# Redesigning a nanobody against a DUF4406 protein

The target is a DUF4406 domain-containing protein from Bacteroidota.

Target sequence: MGTQQKPVKVYIAGKVTGLPIHETTLKFGDAQMKLKAAGFEPINPLQVVNDWHCTWPQAMRKCIAALMTVDAVYVLPCSGNSKGASIEMHLCASLGIPLFATLKGLKDEFKPR

Starting nanobody, numbered sequentially like the target: EVQLQASGGGFVQPGGSLRLSCAASGYSIEYIHVGWFRQAPGKEREFVSAINTGGGDTTYYADSVKGRFTISRDNSKNTVYLQMNSLRAEDTATYYCAPLSPFVSIDDLELYDYWGQGTQVTVSS

Structure prediction before any mutation:
Amino acid sequence: MGTQQKPVKVYIAGKVTGLPIHETTLKFGDAQMKLKAAGFEPINPLQVVNDWHCTWPQAMRKCIAALMTVDAVYVLPCSGNSKGASIEMHLCASLGIPLFATLKGLKDEFKPR
Amino acid sequence: EVQLQASGGGFVQPGGSLRLSCAASGYSIEYIHVGWFRQAPGKEREFVSAINTGGGDTTYYADSVKGRFTISRDNSKNTVYLQMNSLRAEDTATYYCAPLSPFVSIDDLELYDYWGQGTQVTVSS
Repeated sequence: MGTQQKPVKVYIAGKVTGLPIHETTLKFGDAQMKLKAAGFEPINPLQVVNDWHCTWPQAMRKCIAALMTVDAVYVLPCSGNSKGASIEMHLCASLGIPLFATLKGLKDEFKPR
Repeated sequence: EVQLQASGGGFVQPGGSLRLSCAASGYSIEYIHVGWFRQAPGKEREFVSAINTGGGDTTYYADSVKGRFTISRDNSKNTVYLQMNSLRAEDTATYYCAPLSPFVSIDDLELYDYWGQGTQVTVSS
């Protein structure tokens, strides 16, 4: 008896703070939609942080905890100017979690069903 | 073209009820957090209520409305609702809905870049 293979979990990394909220929400939501349609399990940090009274360090701890569970990271174009994204990318480099800048690269590596 | 449109306002007597709607077009309400805010004439815009995305139905309320207002989401209609009960004169305001980010304080309204037209609620004898 076979079991269904678990979807590849992909964390979305990108700049959030200091950007217009409408623009940020759409970029992460769009990435989430595209990853889900491609057969991945997207992890959206805007959904991971679920407390409107969180400080930045508390929110970041929640995001890092989620990051430790994923198979890959999808990096949005604006990530290089973000303190949070820089911390996440450094952790991935140190821990061997692969980073991808394009959906094509993710699909080529993981070939999701 | 992405829009969140608030509607359902009106005139109501104290103690009455209204239900506001926040209908989304241009993207799915399923993937965003949504908040209600209100602004009375001559006053600053203030937070009223929020509903998170992700299936948890986690909701938040300002102390002034807790127990009287209920926020909900219907993904099939791409709409967030605010049920307002036991209305008071101080609830008179223009009500707006907007997308939220948990990385931007709801008290830092100048970073909110989209407000739409809002809907007027007037509570008077």

All structures and binding changes here are computational predictions, not experimental observations.

## 1. Ile32, Leu100 and Ser101

Methionine in place of the nanobody's Ile32, phenylalanine in place of Leu100 and tryptophan in place of Ser101 are together predicted to be harmful. The original residues touch target Thr25, Trp52 and Ile21, respectively. The candidate has no reliable bound structure to show which replacement is responsible, and the starting design remains the current lead.

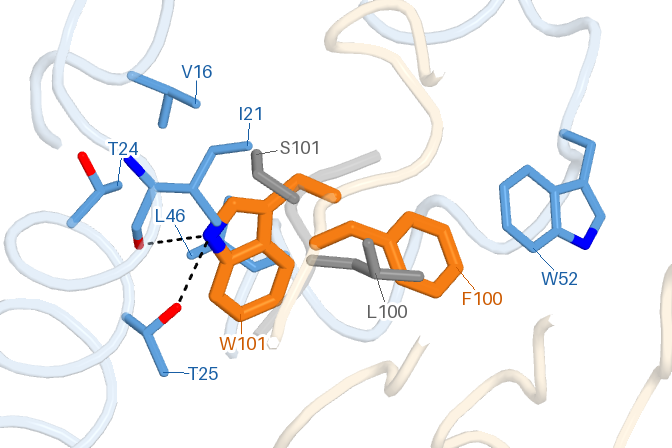
Tryptophan in place of Ser101 and phenylalanine in place of Leu100 near target Ile21 and Trp52, with old side chains gray, new ones orange and target residues blue. In every panel, a dashed line is a polar contact in that particular model; only those that persist from model to model count as bonds in the text.

## 2. Tyr31, Thr53, Ser101 and Asp113

The calculation disfavors histidine in place of Tyr31, glycine in place of Thr53, valine in place of Ser101 and proline in place of Asp113. The new contacts are uncertain, but glycine lacks the side chain that meets target Gln47, and proline cannot reproduce aspartate's hydrogen bond to the target's His22 backbone.

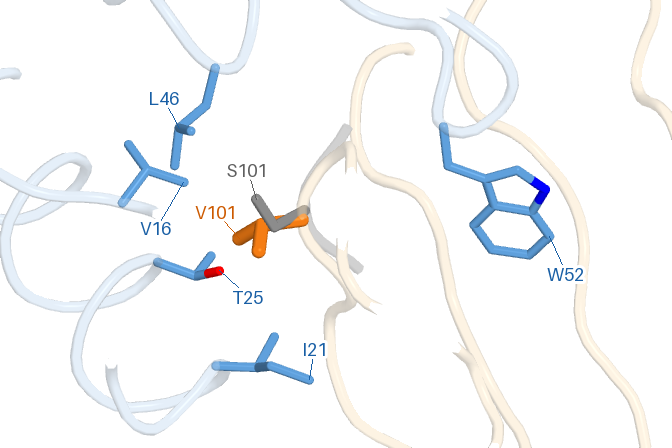
Valine in place of Ser101, near target Ile21 and Thr25.

## 3. Tyr31, Leu100, Asp107 and Leu111

With phenylalanine in place of both Tyr31 and Leu100, glycine in place of Asp107 and glutamate in place of Leu111, this candidate is expected to be a weaker binder. Its placement is unresolved. Leu111 grazes target Pro20 and Ile21, a nonpolar patch that may suit a charge poorly.

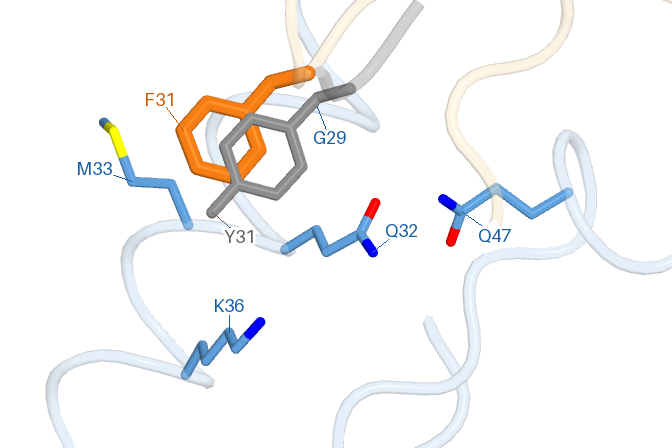
Phenylalanine in place of Tyr31, near target Gln32 and Met33.

## 4. Tyr31, Asn52, Leu100 and Phe103

Aspartate in place of Tyr31, glutamine in place of Asn52, phenylalanine in place of Leu100 and tyrosine in place of Phe103 are predicted to be harmful. No dependable structure emerges. Lengthening Asn52 might disrupt its hydrogen bonds to target Asn50 and Trp52, while aspartate removes the ring resting on target Gln32.

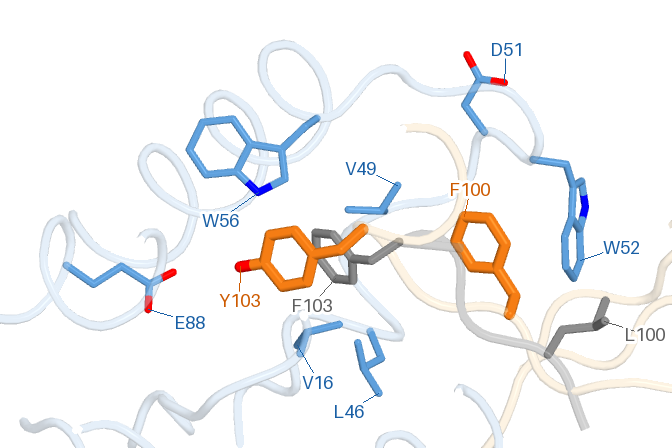
Tyrosine in place of Phe103 and phenylalanine in place of Leu100, near target Val49 and Trp52.

## 5. Thr58, Leu100 and Ser101

Serine in place of Thr58, phenylalanine in place of Leu100 and tryptophan in place of Ser101 are favored by the calculation. This candidate becomes the current lead.

Where Ser101 meets only target Ile21, Trp101 in CDR3 spreads across Val16, Ile21, Thr24 and Leu46 and hydrogen-bonds to Thr25. A broad ring with a polar NH suits this largely nonpolar surface. Phe100 keeps leucine's contact with target Trp52, which Ser58 brushes. Nanobody His33 gains hydrogen bonds to the target backbone at Gln47 and Val49, while nanobody Asn52 and Tyr60 lose hydrogen bonding.

Candidate 1 has the same aromatic pair, so the difference lies in keeping Ile32, adding Ser58, or both.

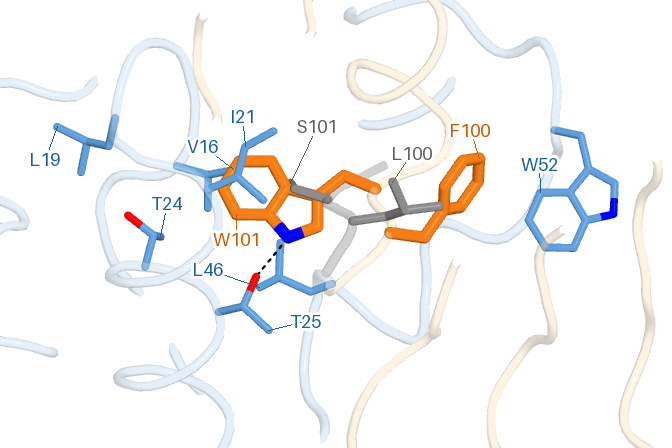
Tryptophan in place of Ser101 and phenylalanine in place of Leu100, near target Val16, Ile21, Thr25 and Trp52.

## 6. Tyr31, Trp101 and Ile106

Leucine in place of Tyr31, asparagine in place of Trp101 and arginine in place of Ile106 are expected to make a much weaker binder. Although the complex is uncertain, asparagine seems too small and polar to cover tryptophan's patch. Tyr31's ring, now against target Gln32 and Met33, also goes.

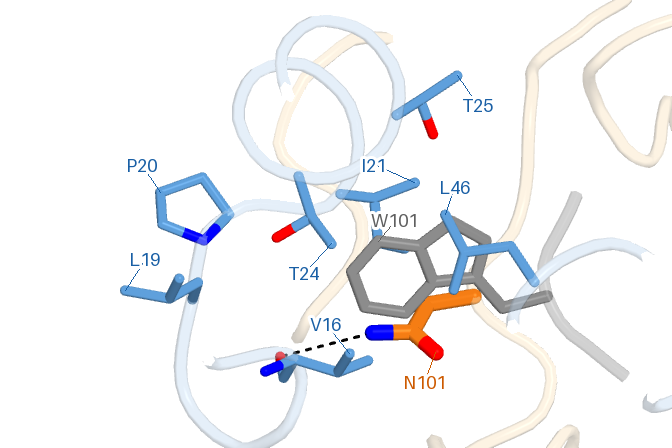
Asparagine in place of Trp101, near target Val16, Ile21 and Leu46.

## 7. Tyr112, Asp113 and Tyr114

Phenylalanine in place of Tyr112, serine in place of Asp113 and tryptophan in place of Tyr114 are strongly disfavored by the calculation. The candidate cannot be placed reliably. In the current lead, Asp113 hydrogen-bonds to the backbone of target His22 and Glu23, and Tyr114 to His22 itself. Aspartate suits the exposed NH groups at a helix's start, which may outweigh repulsion from Glu23.

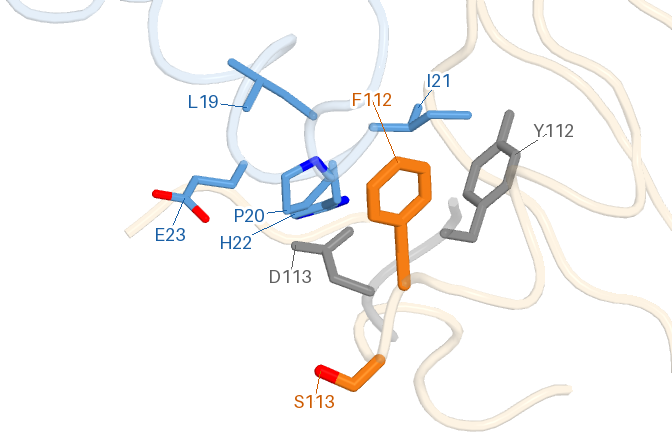
Serine in place of Asp113 and phenylalanine in place of Tyr112, overlaid on the current lead's pose near target Ile21, His22 and Glu23.

## 8. Ser28, Trp101 and Leu111

Asparagine in place of Ser28, threonine in place of Trp101 and glutamate in place of Leu111 are predicted to be very harmful. Trp101 and Leu111 both lie against target Ile21 in the current lead. Losing that nonpolar cover is a plausible cause, though the new contacts are unknown.

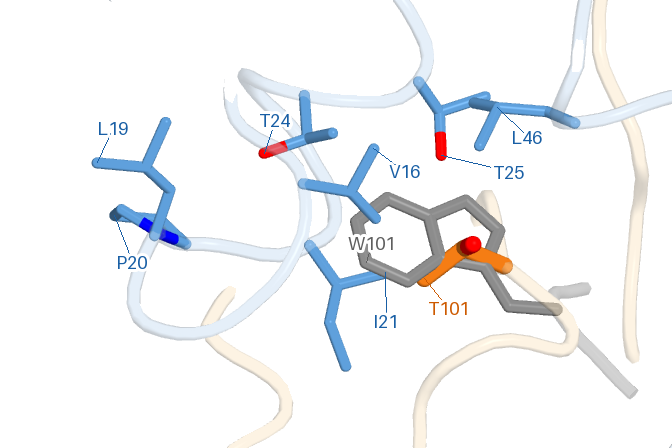
Threonine in place of Trp101, near target Ile21 and Thr25.

## 9. Trp101, Glu110 and Leu111

The calculation disfavors asparagine in place of Trp101, serine in place of Glu110 and lysine in place of Leu111. Again, polar groups replace the cover over target Ile21. Without a trustworthy structure, the contacts cannot explain why this setback is smaller than candidate 8's.

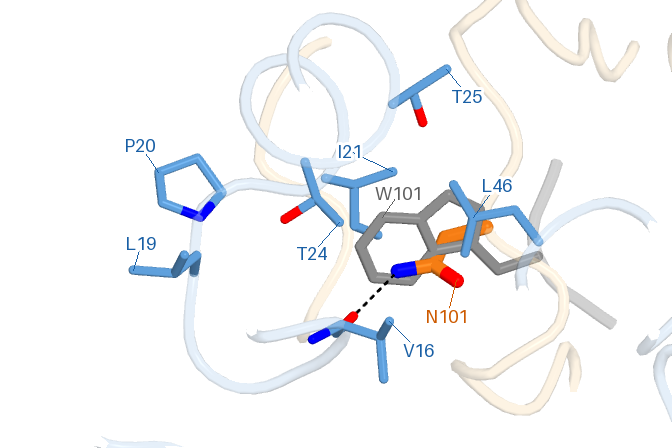
Asparagine in place of Trp101, near target Ile21 and Thr24.

## 10. Thr59, Pro102 and Leu111

Carrying arginine in place of Thr59, isoleucine in place of Pro102 and histidine in place of Leu111, this candidate is expected to be a far weaker binder. Its geometry is unsettled. Pro102 nestles against the target loop from Val49 to Trp52, and its rigidity may help position neighboring Trp101.

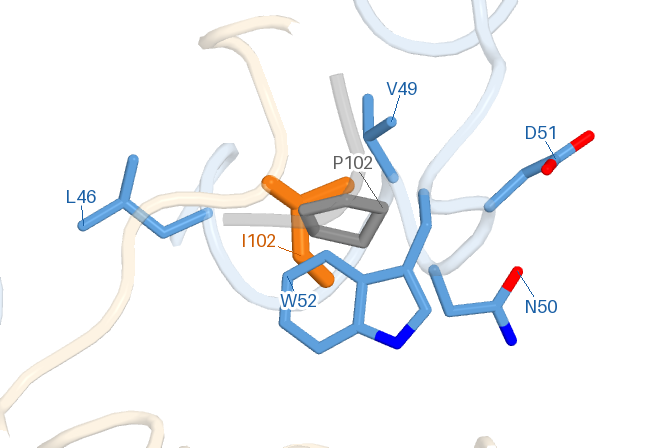
Isoleucine in place of Pro102, near target Val49 and Trp52.

## 11. Tyr31, Thr53, Asp113 and Tyr114

Valine in place of Tyr31, alanine in place of Thr53, asparagine in place of Asp113 and aspartate in place of Tyr114 are heavily disfavored by the calculation. No clear binding mode appears. Likely costs include Thr53's hydrogen bond to target Gln47 and the rings against target Met33 and His22.

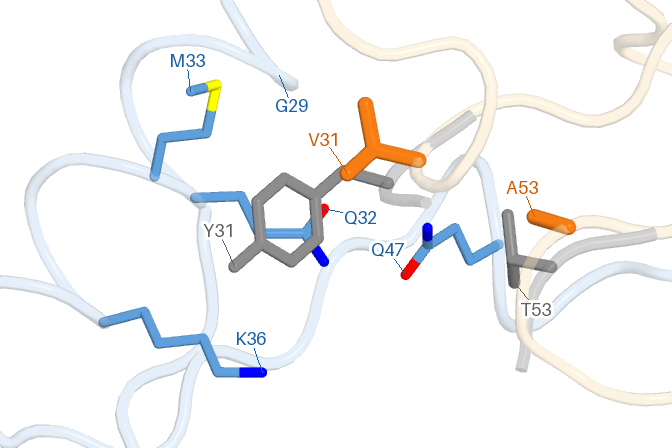
Valine in place of Tyr31 and alanine in place of Thr53, near target Gln32, Met33 and Gln47.

## 12. Ile32, Asn52 and Ile106

Asparagine in place of Ile32, with valine in place of both Asn52 and Ile106, is predicted to be very harmful. Ile32 rests on target Thr25 and Asn52 on target Trp52. Changing their polarity and shape may spoil both fits, but the resulting structure is too uncertain to tell.

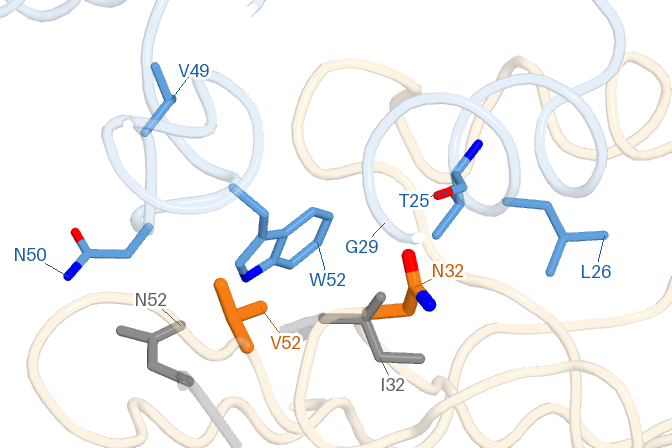
Valine in place of Asn52 and asparagine in place of Ile32, near target Thr25 and Trp52.

## 13. Tyr31, Phe103 and Asp113

Alanine in place of Tyr31, proline in place of Phe103 and methionine in place of Asp113 are expected to give a much weaker binder. With no firm structure, several causes are possible: alanine strips away a contacting ring, proline constrains CDR3, and methionine cannot supply aspartate's hydrogen bonds.

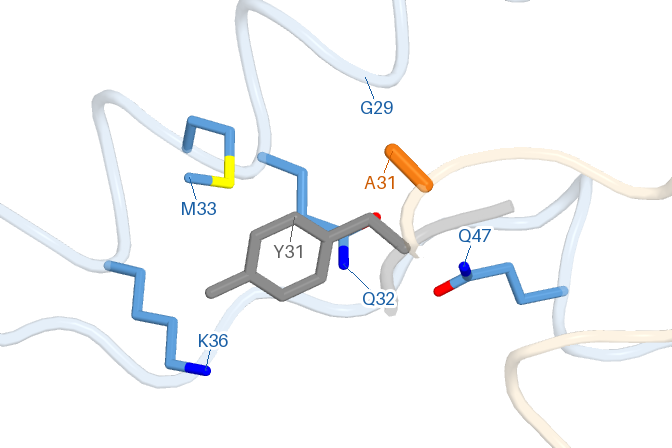
Alanine in place of Tyr31, near target Gln32 and Met33.

## 14. Ser28, Gly55, Phe103 and Val104

Proline in place of Ser28, threonine in place of Gly55, glutamine in place of Phe103 and tyrosine in place of Val104 are predicted to be helpful. All pass into the current lead.

Pro28 settles its nonpolar ring against target Met33, which serine only skims. Val104 hardly reaches target Ile21, whereas the longer Tyr104 contacts and hydrogen-bonds to target Thr17. These gains may offset Gln103's looser contact with target Val49, Cys54 and Ala59. Thr55 makes no lasting contact. Elsewhere, nanobody Tyr27 gains a hydrogen bond to the target's Thr25 backbone, while Tyr114 loses its bond to target His22.

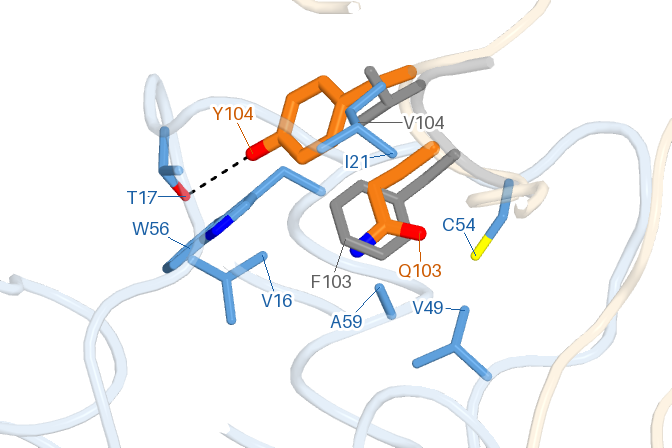
Glutamine in place of Phe103 and tyrosine in place of Val104, near target Thr17, Ile21 and Val49.

## 15. Tyr27, Ile106 and Glu110

With phenylalanine in place of Tyr27, proline in place of Ile106 and serine in place of Glu110, this candidate is expected to be a stronger binder and becomes the current lead.

Phe27 gives up tyrosine's hydrogen bond but lies against target Leu26 and Met33, greasy partners for a plain ring. Pro106 and Ser110 have no persistent target contact, so any contribution is probably indirect. Meanwhile, nanobody Tyr104 shifts its hydrogen bond to the target's Gly18 backbone and gains contact with target Ile21.

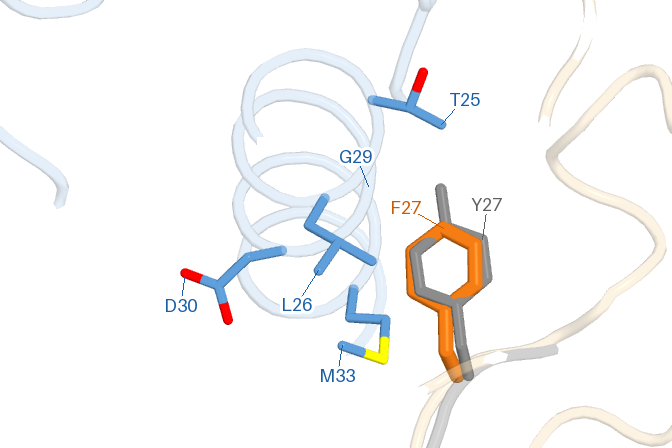
Phenylalanine in place of Tyr27, near target Leu26 and Met33.

## 16. Glu30, Pro99, Trp101 and Gln103

Glycine in place of Glu30, histidine in place of Pro99, valine in place of Trp101 and tryptophan in place of Gln103 are strongly disfavored by the calculation. The bound arrangement is unclear, but valine probably leaves much of Trp101's patch bare, and histidine may crowd proline's spot against target His22 and Thr25.

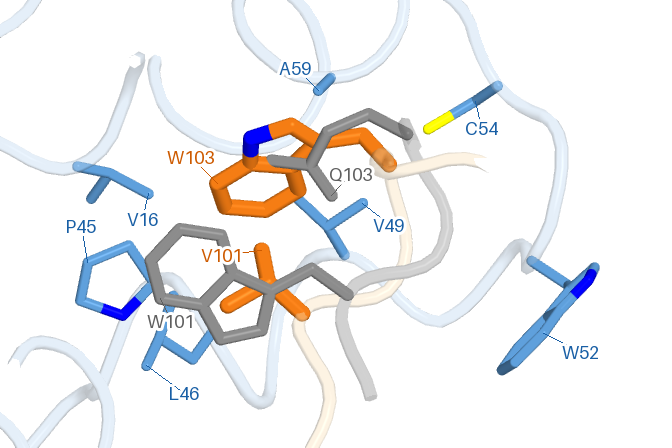
Valine in place of Trp101 and tryptophan in place of Gln103, near target Val16, Leu46 and Val49.

## The final design

Candidate 15 is the best overall, combining the replacements from candidates 5, 14 and 15. It is expected to be a much stronger binder than the starting nanobody, with moderate confidence in its modelled interface.

Final sequence: EVQLQASGGGFVQPGGSLRLSCAASGFPIEYIHVGWFRQAPGKEREFVSAINTGTGDSTYYADSVKGRFTISRDNSKNTVYLQMNSLRAEDTATYYCAPFWPQYSPDDLSLYDYWGQGTQVTVSS

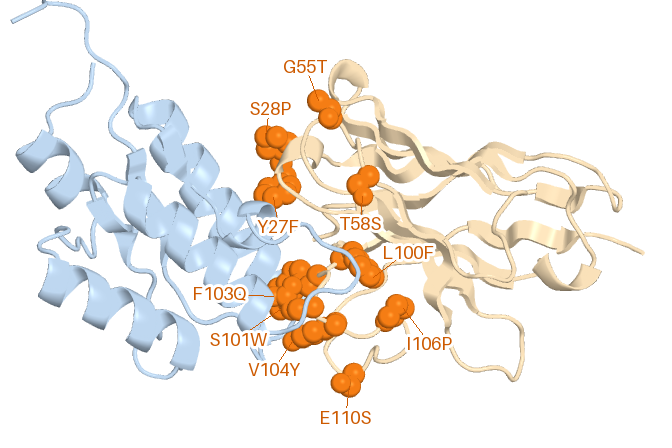
The final complex, with the target pale blue, the nanobody pale orange and side chains that differ from the start as orange spheres.

## What this target wants

Because replacements come in groups, lessons about single positions are inferences. The predictions favor broad nonpolar cover around target Ile21: tryptophan at nanobody position 101, supported by Tyr104, Leu111 and Tyr112. Nearby, they favor an aspartate at 113 that hydrogen-bonds to the start of the target helix.

Along that helix, the favored designs offer rings and hydrophobic side chains, with Phe27, Pro28 and Tyr31 around target Met33, and Ile32 and Pro99 on target Thr25. Nanobody Asn52, Ser58, Phe100 and Pro102 surround target Trp52. Position 103 can do without its ring, at least alongside the other replacements of candidate 14.

The predictions disfavor combinations that shrink Trp101, put a charge at 111, or replace Tyr31, Ile32 or Asp113. They favor keeping those contacts and extending the packing around them.